Researcher: The target is a WGR domain-containing protein from Bacteroidales.

Target sequence: MTPRLGQYIFRMISGWWRICQVIDVFTTTQGLPGYAYAEVDGEPEFAREDRELARRRVYELNGWKYRPK

Starting minibinder sequence: MKEEIKEFFEKIGEILGSPEEAEELREELFKEIGKDPEEITVNEVFREFSKKYSGKPMFVEAETPEAAVDAMLDFAERIIKAKRQ

This is the structural model for those sequences.
């Protein structure tokens, strides 16, 4: 599912899970969906094994109810 | 240099109206990345491009690699045109 403008996501960047925010949502000239995002200043990075901590942080920032796996 | 990076800078040259300015930009961005040109990816190029023109490194995702590059070009064009206003 394509994230919405302003939605928080997490991505593996340079070896760490980093908290990011979607800053643009668009459709390419080929008609395919895309989005741009940037890291959020001041948010922590998480080790590879701590994916669930990054996921929890994203849920908190989005105002979603976090349910542990 | 990878083919999608050649395509990126060819389009930048068209947008700028100057292939020479696009080549100067490519040299500058490759210098900032500091890797073997054969190992530089288009994602690294776009990260440095967005950092230079908007002050913040950005990332693009789409359903296919071709769509992602197409989106990078669209975004780059919008940034350049906004600065020229």
């Amino acid at each position: 599912m394509t994230p919405r403008l302003g939605q928080y996501i997490f991505r593996m960047i340079s070896g760490w899970w980093r908290i990011c925010q979607v800053i643009d949502v668009f459709t390419t000239t080929q008609g395919l969906p895309g989005y741009a995002y940037a890291e959020v200043d001041g948010e922590p990075e998480f080790a590879r094994e701590d994916r669930e901590l990054a996921r929890r942080r994203v849920y908190e920032l989005n105002g979603w109810k976090y349910r542990p796996k | 240099m990878k083919e999608e990076i050649k395509e990126f800078f060819e389009k930048i040259g068209e947008i700028l109206g100057s292939p020479e300015e696009a080549e100067e930009l490519r040299e500058e961005l490759f210098k900032e990345i500091g890797k073997d040109p054969e190992e530089i990816t288009v994602n690294e190029v776009f990260r440095e491009f967005s950092k230079k023109y908007s002050g913040k490194p950005m990332f693009v995702e789409a359903e296919t690699p071709e769509a992602a590059v197409d989106a990078m070009l669209d975004f780059a064009e919008r940034i350049i045109k906004a600065k020229r206003q």

Modeller: All structures and binding effects here are computed predictions, with no experimental test behind them.

Researcher: Does Phe59His + Ile79Leu in the binder hurt or help binding?

Modeller: It helps greatly in the prediction, and this design becomes the running best. On the binder's strand, Phe59 lies against target Ile13 and Tyr37 and forms a backbone hydrogen bond with Tyr37. Histidine preserves all that, and its polar ring adds a hydrogen bond to target Glu39. Binder Arg47 also gains contact with target Ile13 and a salt bridge to Glu39, although it approaches the target's like-charged Arg18. Position 79 has no steady target contact either way, so the network around Glu39 is the likelier explanation, but the mutations are not separated.

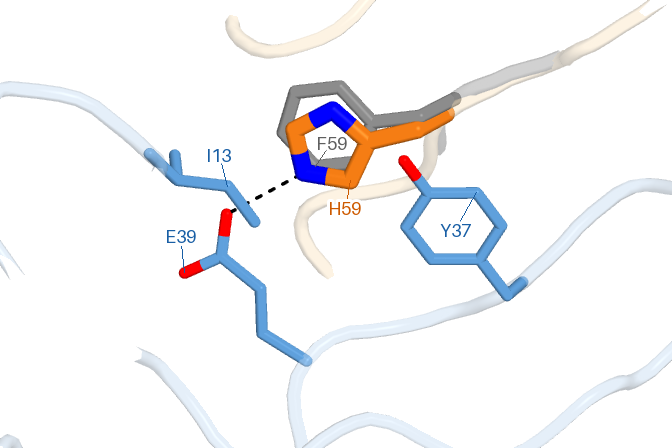
Phe59His beside target Ile13, Tyr37 and Glu39, with the old side chain gray, the new one orange and target residues blue. The close-ups each come from a single predicted structure, whose polar contacts are dashed; only those that persist from model to model count as bonds in the text.

Researcher: Give me a call on Glu61Arg + Glu63Leu: keep, cut, or indifferent?

Modeller: Cut; predicted binding worsens. Glu61, on the binder's strand, forms a salt bridge with target Arg11 and hydrogen bonds with Tyr35 and Tyr37. Arginine retains packing and backbone pairing with Tyr35 but loses the other bonds and puts a positive charge beside Arg11, a plausible cost. Binder loop position 63 touches target Leu32 and Pro33 with either side chain.

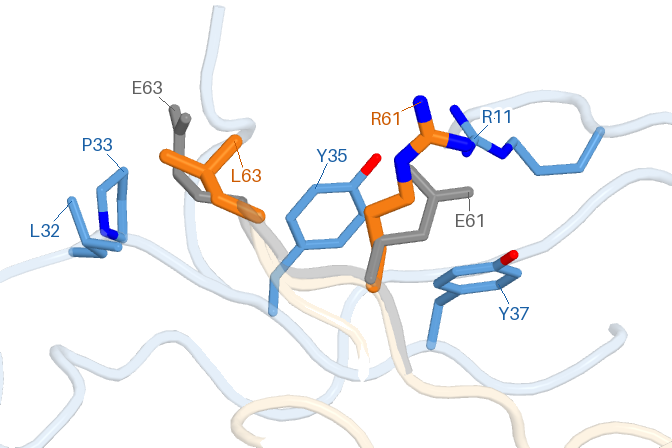
Glu61Arg + Glu63Leu with target Arg11, Leu32, Pro33, Tyr35 and Tyr37.

Researcher: My colleague thinks Pro37Ser + His59Arg binds more poorly than the running best. Is that true?

Modeller: Yes, it is predicted to bind far more poorly. Binder Arg59 still meets target Ile13 and Tyr37, but histidine's contact and hydrogen bond with Glu39 disappear. Offering the opposite charge apparently cannot replace a well-placed ring. The binder's own position 37 makes no steady target contact before or after.

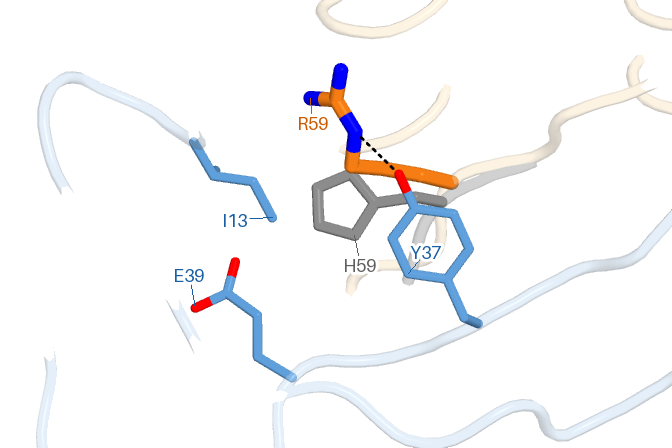
His59Arg with target Ile13, Tyr37 and Glu39.

Researcher: Say whether His59Trp + Phe75Asn hurts or helps.

Modeller: It hurts predicted binding badly. The binder cannot be placed reliably, so its new contacts are unknown. Tryptophan may be too bulky for histidine's site beside target Glu39, while asparagine removes a ring on the binder's fourth helix that rests against target Asp24 and Ala36. Either could contribute.

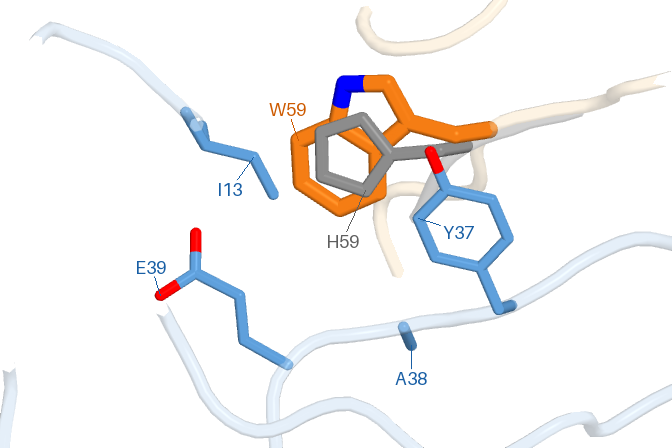
His59Trp with target Ile13, Tyr37, Ala38 and Glu39.

Researcher: Is Glu61Ala + Ala62Gly one to keep, to cut, or neither?

Modeller: Cut; modelled binding is weaker. Binder Ala61 still pairs with target Tyr35 through the backbone, but loses the Arg11 salt bridge and the side-chain hydrogen bonds to the tyrosines. Binder position 62 only grazes target Pro33 and Gly34 either way, though glycine may loosen the loop. Nearby contacts shuffle, including a new hydrogen bond from binder Asp70 to target Thr28, apparently without making up the loss.

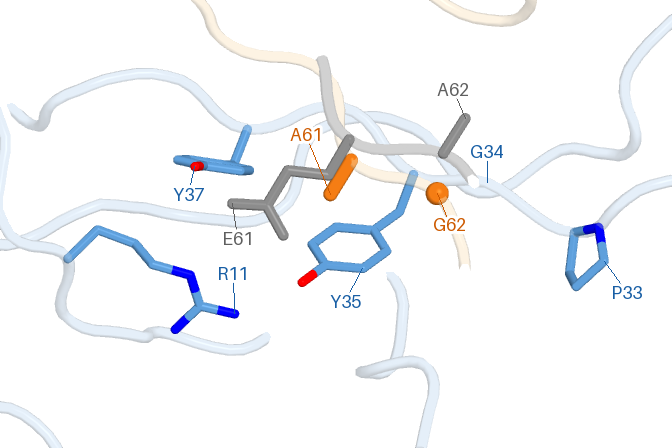
Glu61Ala + Ala62Gly with target Arg11, Pro33, Gly34, Tyr35 and Tyr37.

Researcher: Does Ile40Tyr + Phe75Met bind less well than the running best, as my colleague suspects?

Modeller: No, predicted binding is comparable, and the running best stays. Binder Met75 keeps phenylalanine's contact with target Ala36 and gives up the one with Asp24, suggesting that a flexible hydrophobic chain can stand in for the ring. Binder loop position 40 has no lasting target contact in either design.

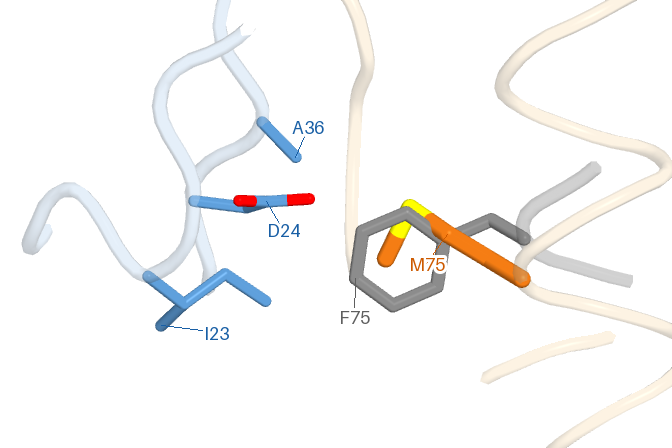
Phe75Met with target Ile23, Asp24 and Ala36.

Researcher: Does Arg47Asp + Met58Val help or hurt?

Modeller: It hurts, with a large predicted loss. Arg47, on the binder's third helix, reaches target Ile13 and Glu39, whereas the short, negative aspartate holds neither. Glu39 also loses its hydrogen bonds to binder His59 and the backbone of binder Pro57. Val58 still touches target Ile23 as methionine does. I suspect the disrupted Glu39 network, though valine may share the blame.

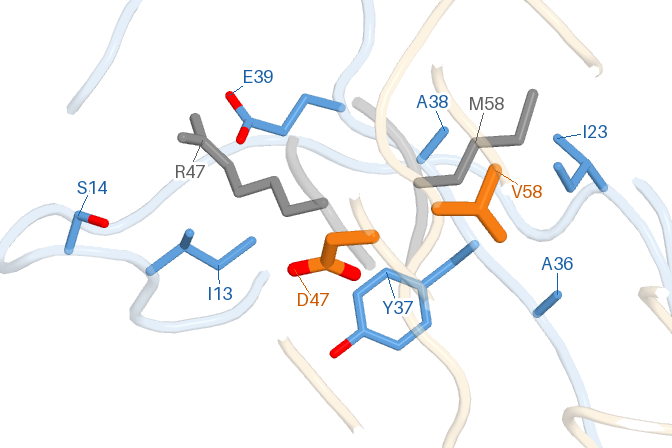
Arg47Asp + Met58Val with target residues including Ile13, Ile23 and Glu39.

Researcher: What is your call on His59Asn + Ala68Glu: keep, cut, or indifferent?

Modeller: Cut; computed binding falls sharply. Binder Asn59 holds on to target Tyr37 but loses Ile13 and Glu39, and binder Pro57 also lets go of Glu39. A hydrogen bond appears between binder Asp70 and target Gln30, while binder position 68 remains without a steady partner. Polarity without histidine's ring seems insufficient at 59.

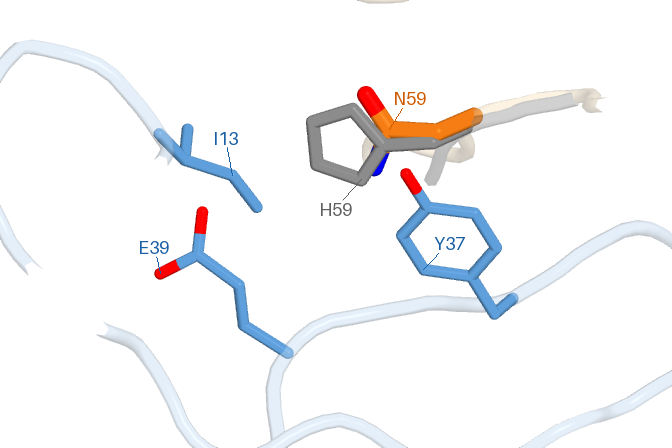
His59Asn with target Ile13, Tyr37 and Glu39.

Researcher: My colleague expects His59Asn + Glu63Pro to trail the running best. Do you agree?

Modeller: Yes, by a wide predicted margin. Binder Asn59 again loses target Ile13 and Glu39. Binder Arg47 leaves Ile13 too, and binder Pro57 loses its backbone bond to Glu39. Proline at 63 touches target Pro33 but no longer Leu32. Asparagine is common to this design and the previous one, making it the stronger suspect.

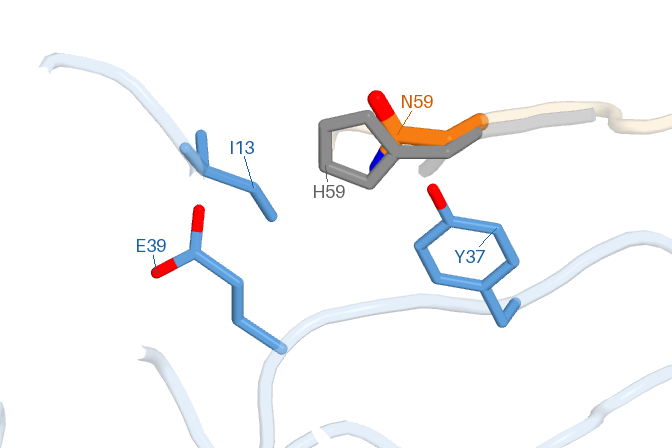
His59Asn beside target Ile13, Tyr37 and Glu39.

Researcher: Tell me whether His59Tyr + Arg78Tyr hurts or helps.

Modeller: It hurts severely, according to the prediction. Binder Tyr59 sits against target Ile13 and Tyr37 without bonding to Glu39, much like the original phenylalanine, and binder Arg47 loses Ile13 and Glu39. Replacing Arg78 also removes the fourth helix's salt bridge to target Asp24. With charge pairs lost at separate sites, the cost cannot be assigned to one mutation.

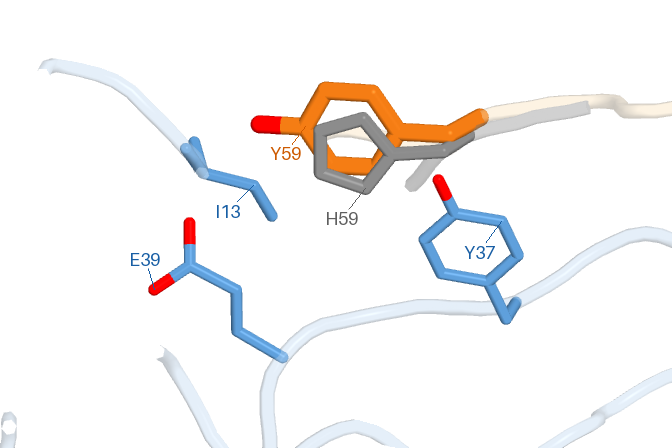
His59Tyr with target Ile13, Tyr37 and Glu39.

Researcher: Keep, cut, or indifferent for His59Leu + Ala67Ser?

Modeller: Cut; expected binding is much weaker, and no trustworthy bound arrangement emerges. Leucine's side chain cannot supply histidine's hydrogen bond to target Glu39, and serine adds polarity where binder Ala67 meets target Thr28. Those are possible reasons drawn only from the old contacts.

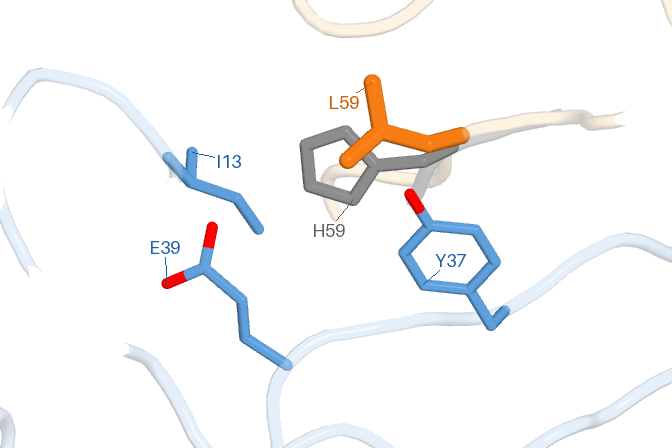
His59Leu with target Ile13, Tyr37 and Glu39.

Researcher: Is it true, as my colleague thinks, that Glu63Pro + Ala68Glu binds more poorly than the running best?

Modeller: No, it is predicted to bind more strongly and becomes the running best. Binder Pro63 lies against target Leu32 and Pro33 as glutamate does, position 68 still has no steady target contact, and binder Met58 gains contact with target Ala38. Proline may stiffen the loop and suit that nonpolar patch, though neither mutation is isolated. Each also appears in a design with Asn59, which further implicates asparagine in those losses.

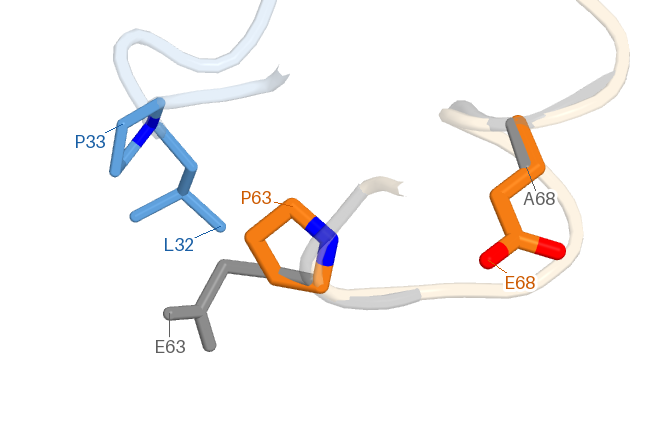
Glu63Pro + Ala68Glu with target Leu32 and Pro33.

Researcher: Does Pro57Phe + Phe75Met hurt or help?

Modeller: It helps modelled binding, and both mutations join the running best. In the binder's loop, Phe57 retains proline's packing and backbone hydrogen bond with target Glu39. Met75 keeps target Ala36 but loses Ile23 and Asp24. Binder Met58 leaves target Ala38, and binder His59 stops pressing against Glu39 while keeping its hydrogen bond. These contacts do not explain the gain. The earlier flat result with Met75 hints at Phe57, but that design has a different background.

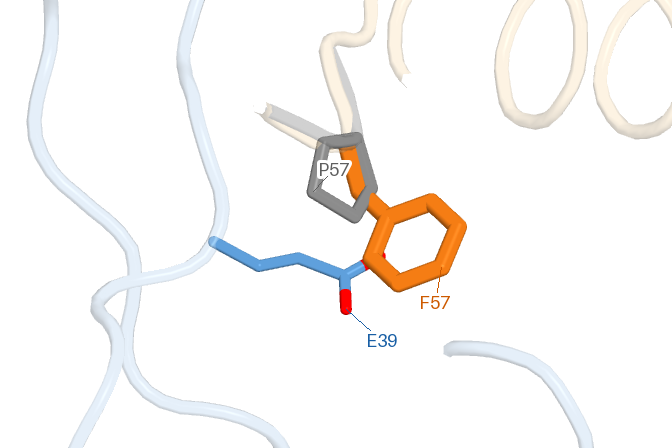
Pro57Phe with target Glu39.

Researcher: Give me your call on Met58Tyr + Pro63Asp: keep, cut, or indifferent?

Modeller: Cut; predicted binding drops steeply, and the binder's placement becomes uncertain. Binder Met58 rests on target Ile23, where a rigid tyrosine ring may fit poorly. Aspartate removes proline's restraint beside target Leu32 and Pro33. Earlier designs accommodate glutamate at 63, so negative charge alone is an unconvincing explanation.

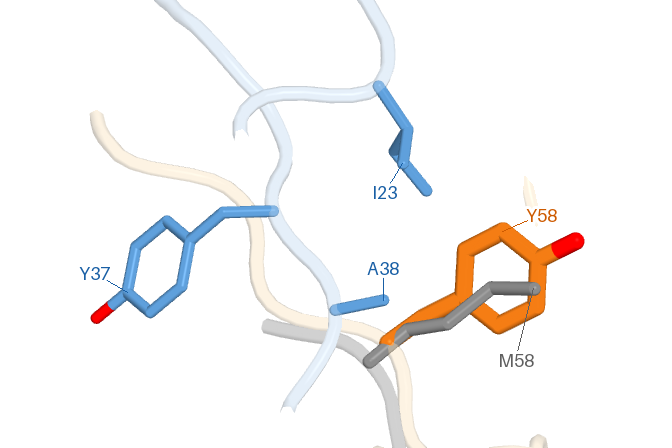
Met58Tyr, laid onto the earlier design's pose, with target Ile23, Tyr37 and Ala38.

Researcher: My colleague puts Arg47Thr + His59Glu below the running best. What is your opinion?

Modeller: The prediction agrees, putting it far below, with the binder sitting differently. Binder Thr47 loses target Ile13 and Glu39 and only brushes Tyr37. Binder Glu59 now pairs with the backbone of target Tyr35 and forms a salt bridge with Arg11, taking the role of binder Glu61. That suggests the strand slips by two residues, perhaps because glutamate prefers Arg11 to the like-charged Glu39.

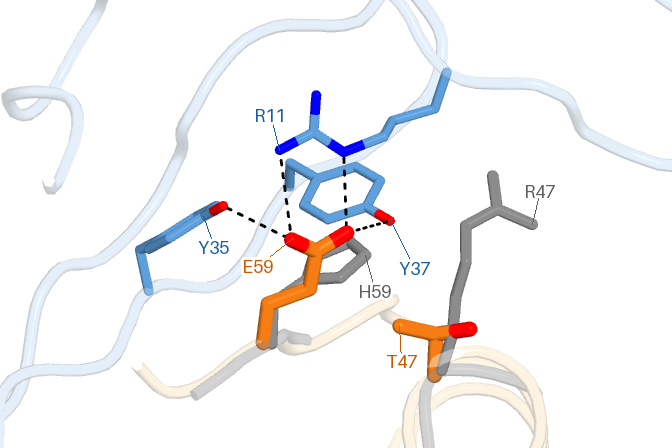
Arg47Thr + His59Glu with target Arg11, Tyr35 and Tyr37, the old binder laid onto the new pose.

Researcher: Say whether Phe57Leu + Arg78Gln helps or hurts.

Modeller: It hurts computed binding greatly, and the binder again shifts. Binder Leu57 makes its packing contact and backbone bond with target Tyr37 instead of Glu39. Binder Gln78 loses the salt bridge to target Asp24 and merely skims Thr29. That bridge may help hold the alignment, but either mutation could drive the move.

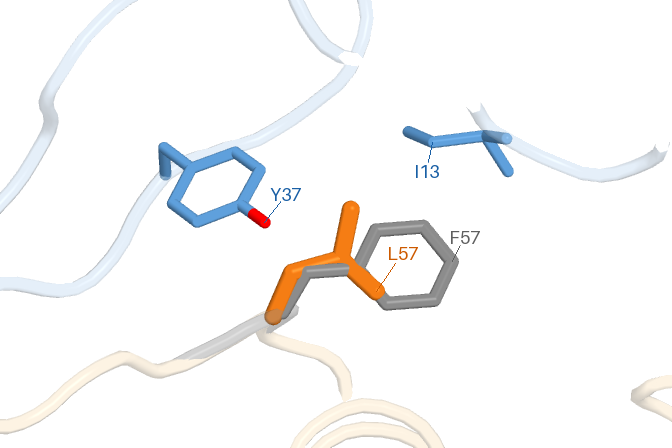
Phe57Leu with target Ile13 and Tyr37, the old binder laid onto the new pose.

Researcher: Would you keep His59Leu + Ala62Ile, cut it, or call it indifferent?

Modeller: Cut; binding is predicted to be far worse. As with the other Leu59 design, there is no dependable structure of the complex, consistent with a need for histidine's bond to target Glu39. Branched isoleucine might also crowd the loop where binder Ala62 lightly touches target Thr28, Pro33 and Gly34.

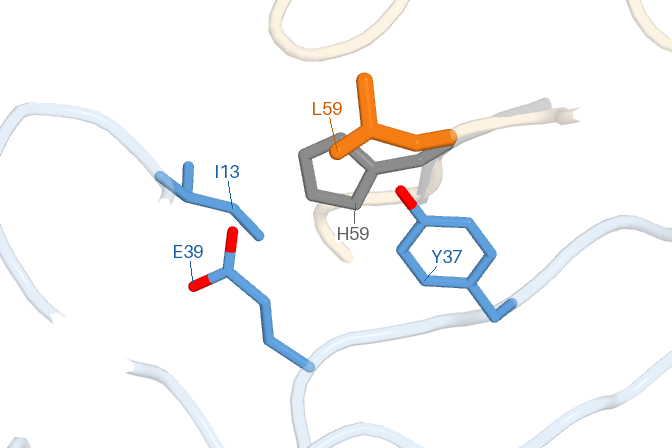
His59Leu beside target Ile13, Tyr37 and Glu39.

Researcher: Is my colleague right that Ala62Phe + Ala71Val binds more weakly than the running best?

Modeller: Yes, predicted binding is weaker. Binder Phe62 turns alanine's glancing contacts into packing against target Thr28, Pro33 and Gly34, and reaches Phe26, which binder position 71 touches before and after. Binder His59 regains packing with target Glu39, but binder Glu61 loses packing with target Arg11, as does binder Pro63 with target Pro33. The added bulk may displace its neighbours.

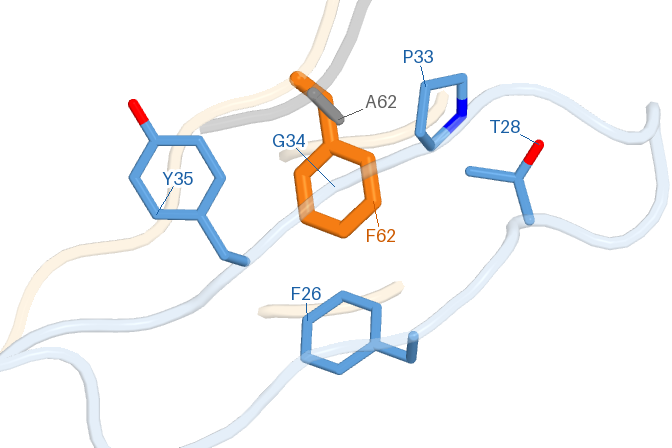
Ala62Phe with target Phe26, Thr28, Pro33, Gly34 and Tyr35.

Researcher: Which design is best overall?

Modeller: The one carrying Pro57Phe + Phe59His + Glu63Pro + Ala68Glu + Phe75Met + Ile79Leu. It is predicted to bind far better than the start, with a confidently modelled interface.

Its sequence: MKEEIKEFFEKIGEILGSPEEAEELREELFKEIGKDPEEITVNEVFREFSKKYSGKFMHVEAPTPEAEVDAMLDMAERLIKAKRQ

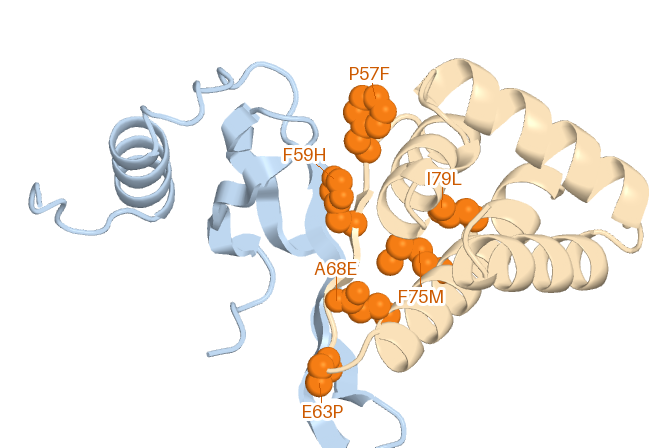
The whole final complex, with the target pale blue, the binder pale orange and side chains that differ from the start as orange spheres.

Researcher: What does this target want from a binder?

Modeller: The predictions favor backbone pairing of binder positions 57, 59 and 61 with target Glu39, Tyr37 and Tyr35. Along that stretch, they prefer histidine at 59, combining ring packing with a hydrogen bond to target Glu39, and glutamate at 61, facing target Arg11. Binder arginines at 47 and 78 complement target Glu39 and Asp24.

Around these, they favor nonpolar contacts: binder Met58 on target Ile23, binder Pro63 on target Leu32 and Pro33, binder Ala71 on target Phe26, and methionine or phenylalanine at 75 on target Ala36. The best design also has phenylalanine at 57.

They disfavor replacing binder His59, removing the salt bridges, or enlarging positions 62 and 71 together. Because the mutations come in pairs, each single-position preference remains an inference.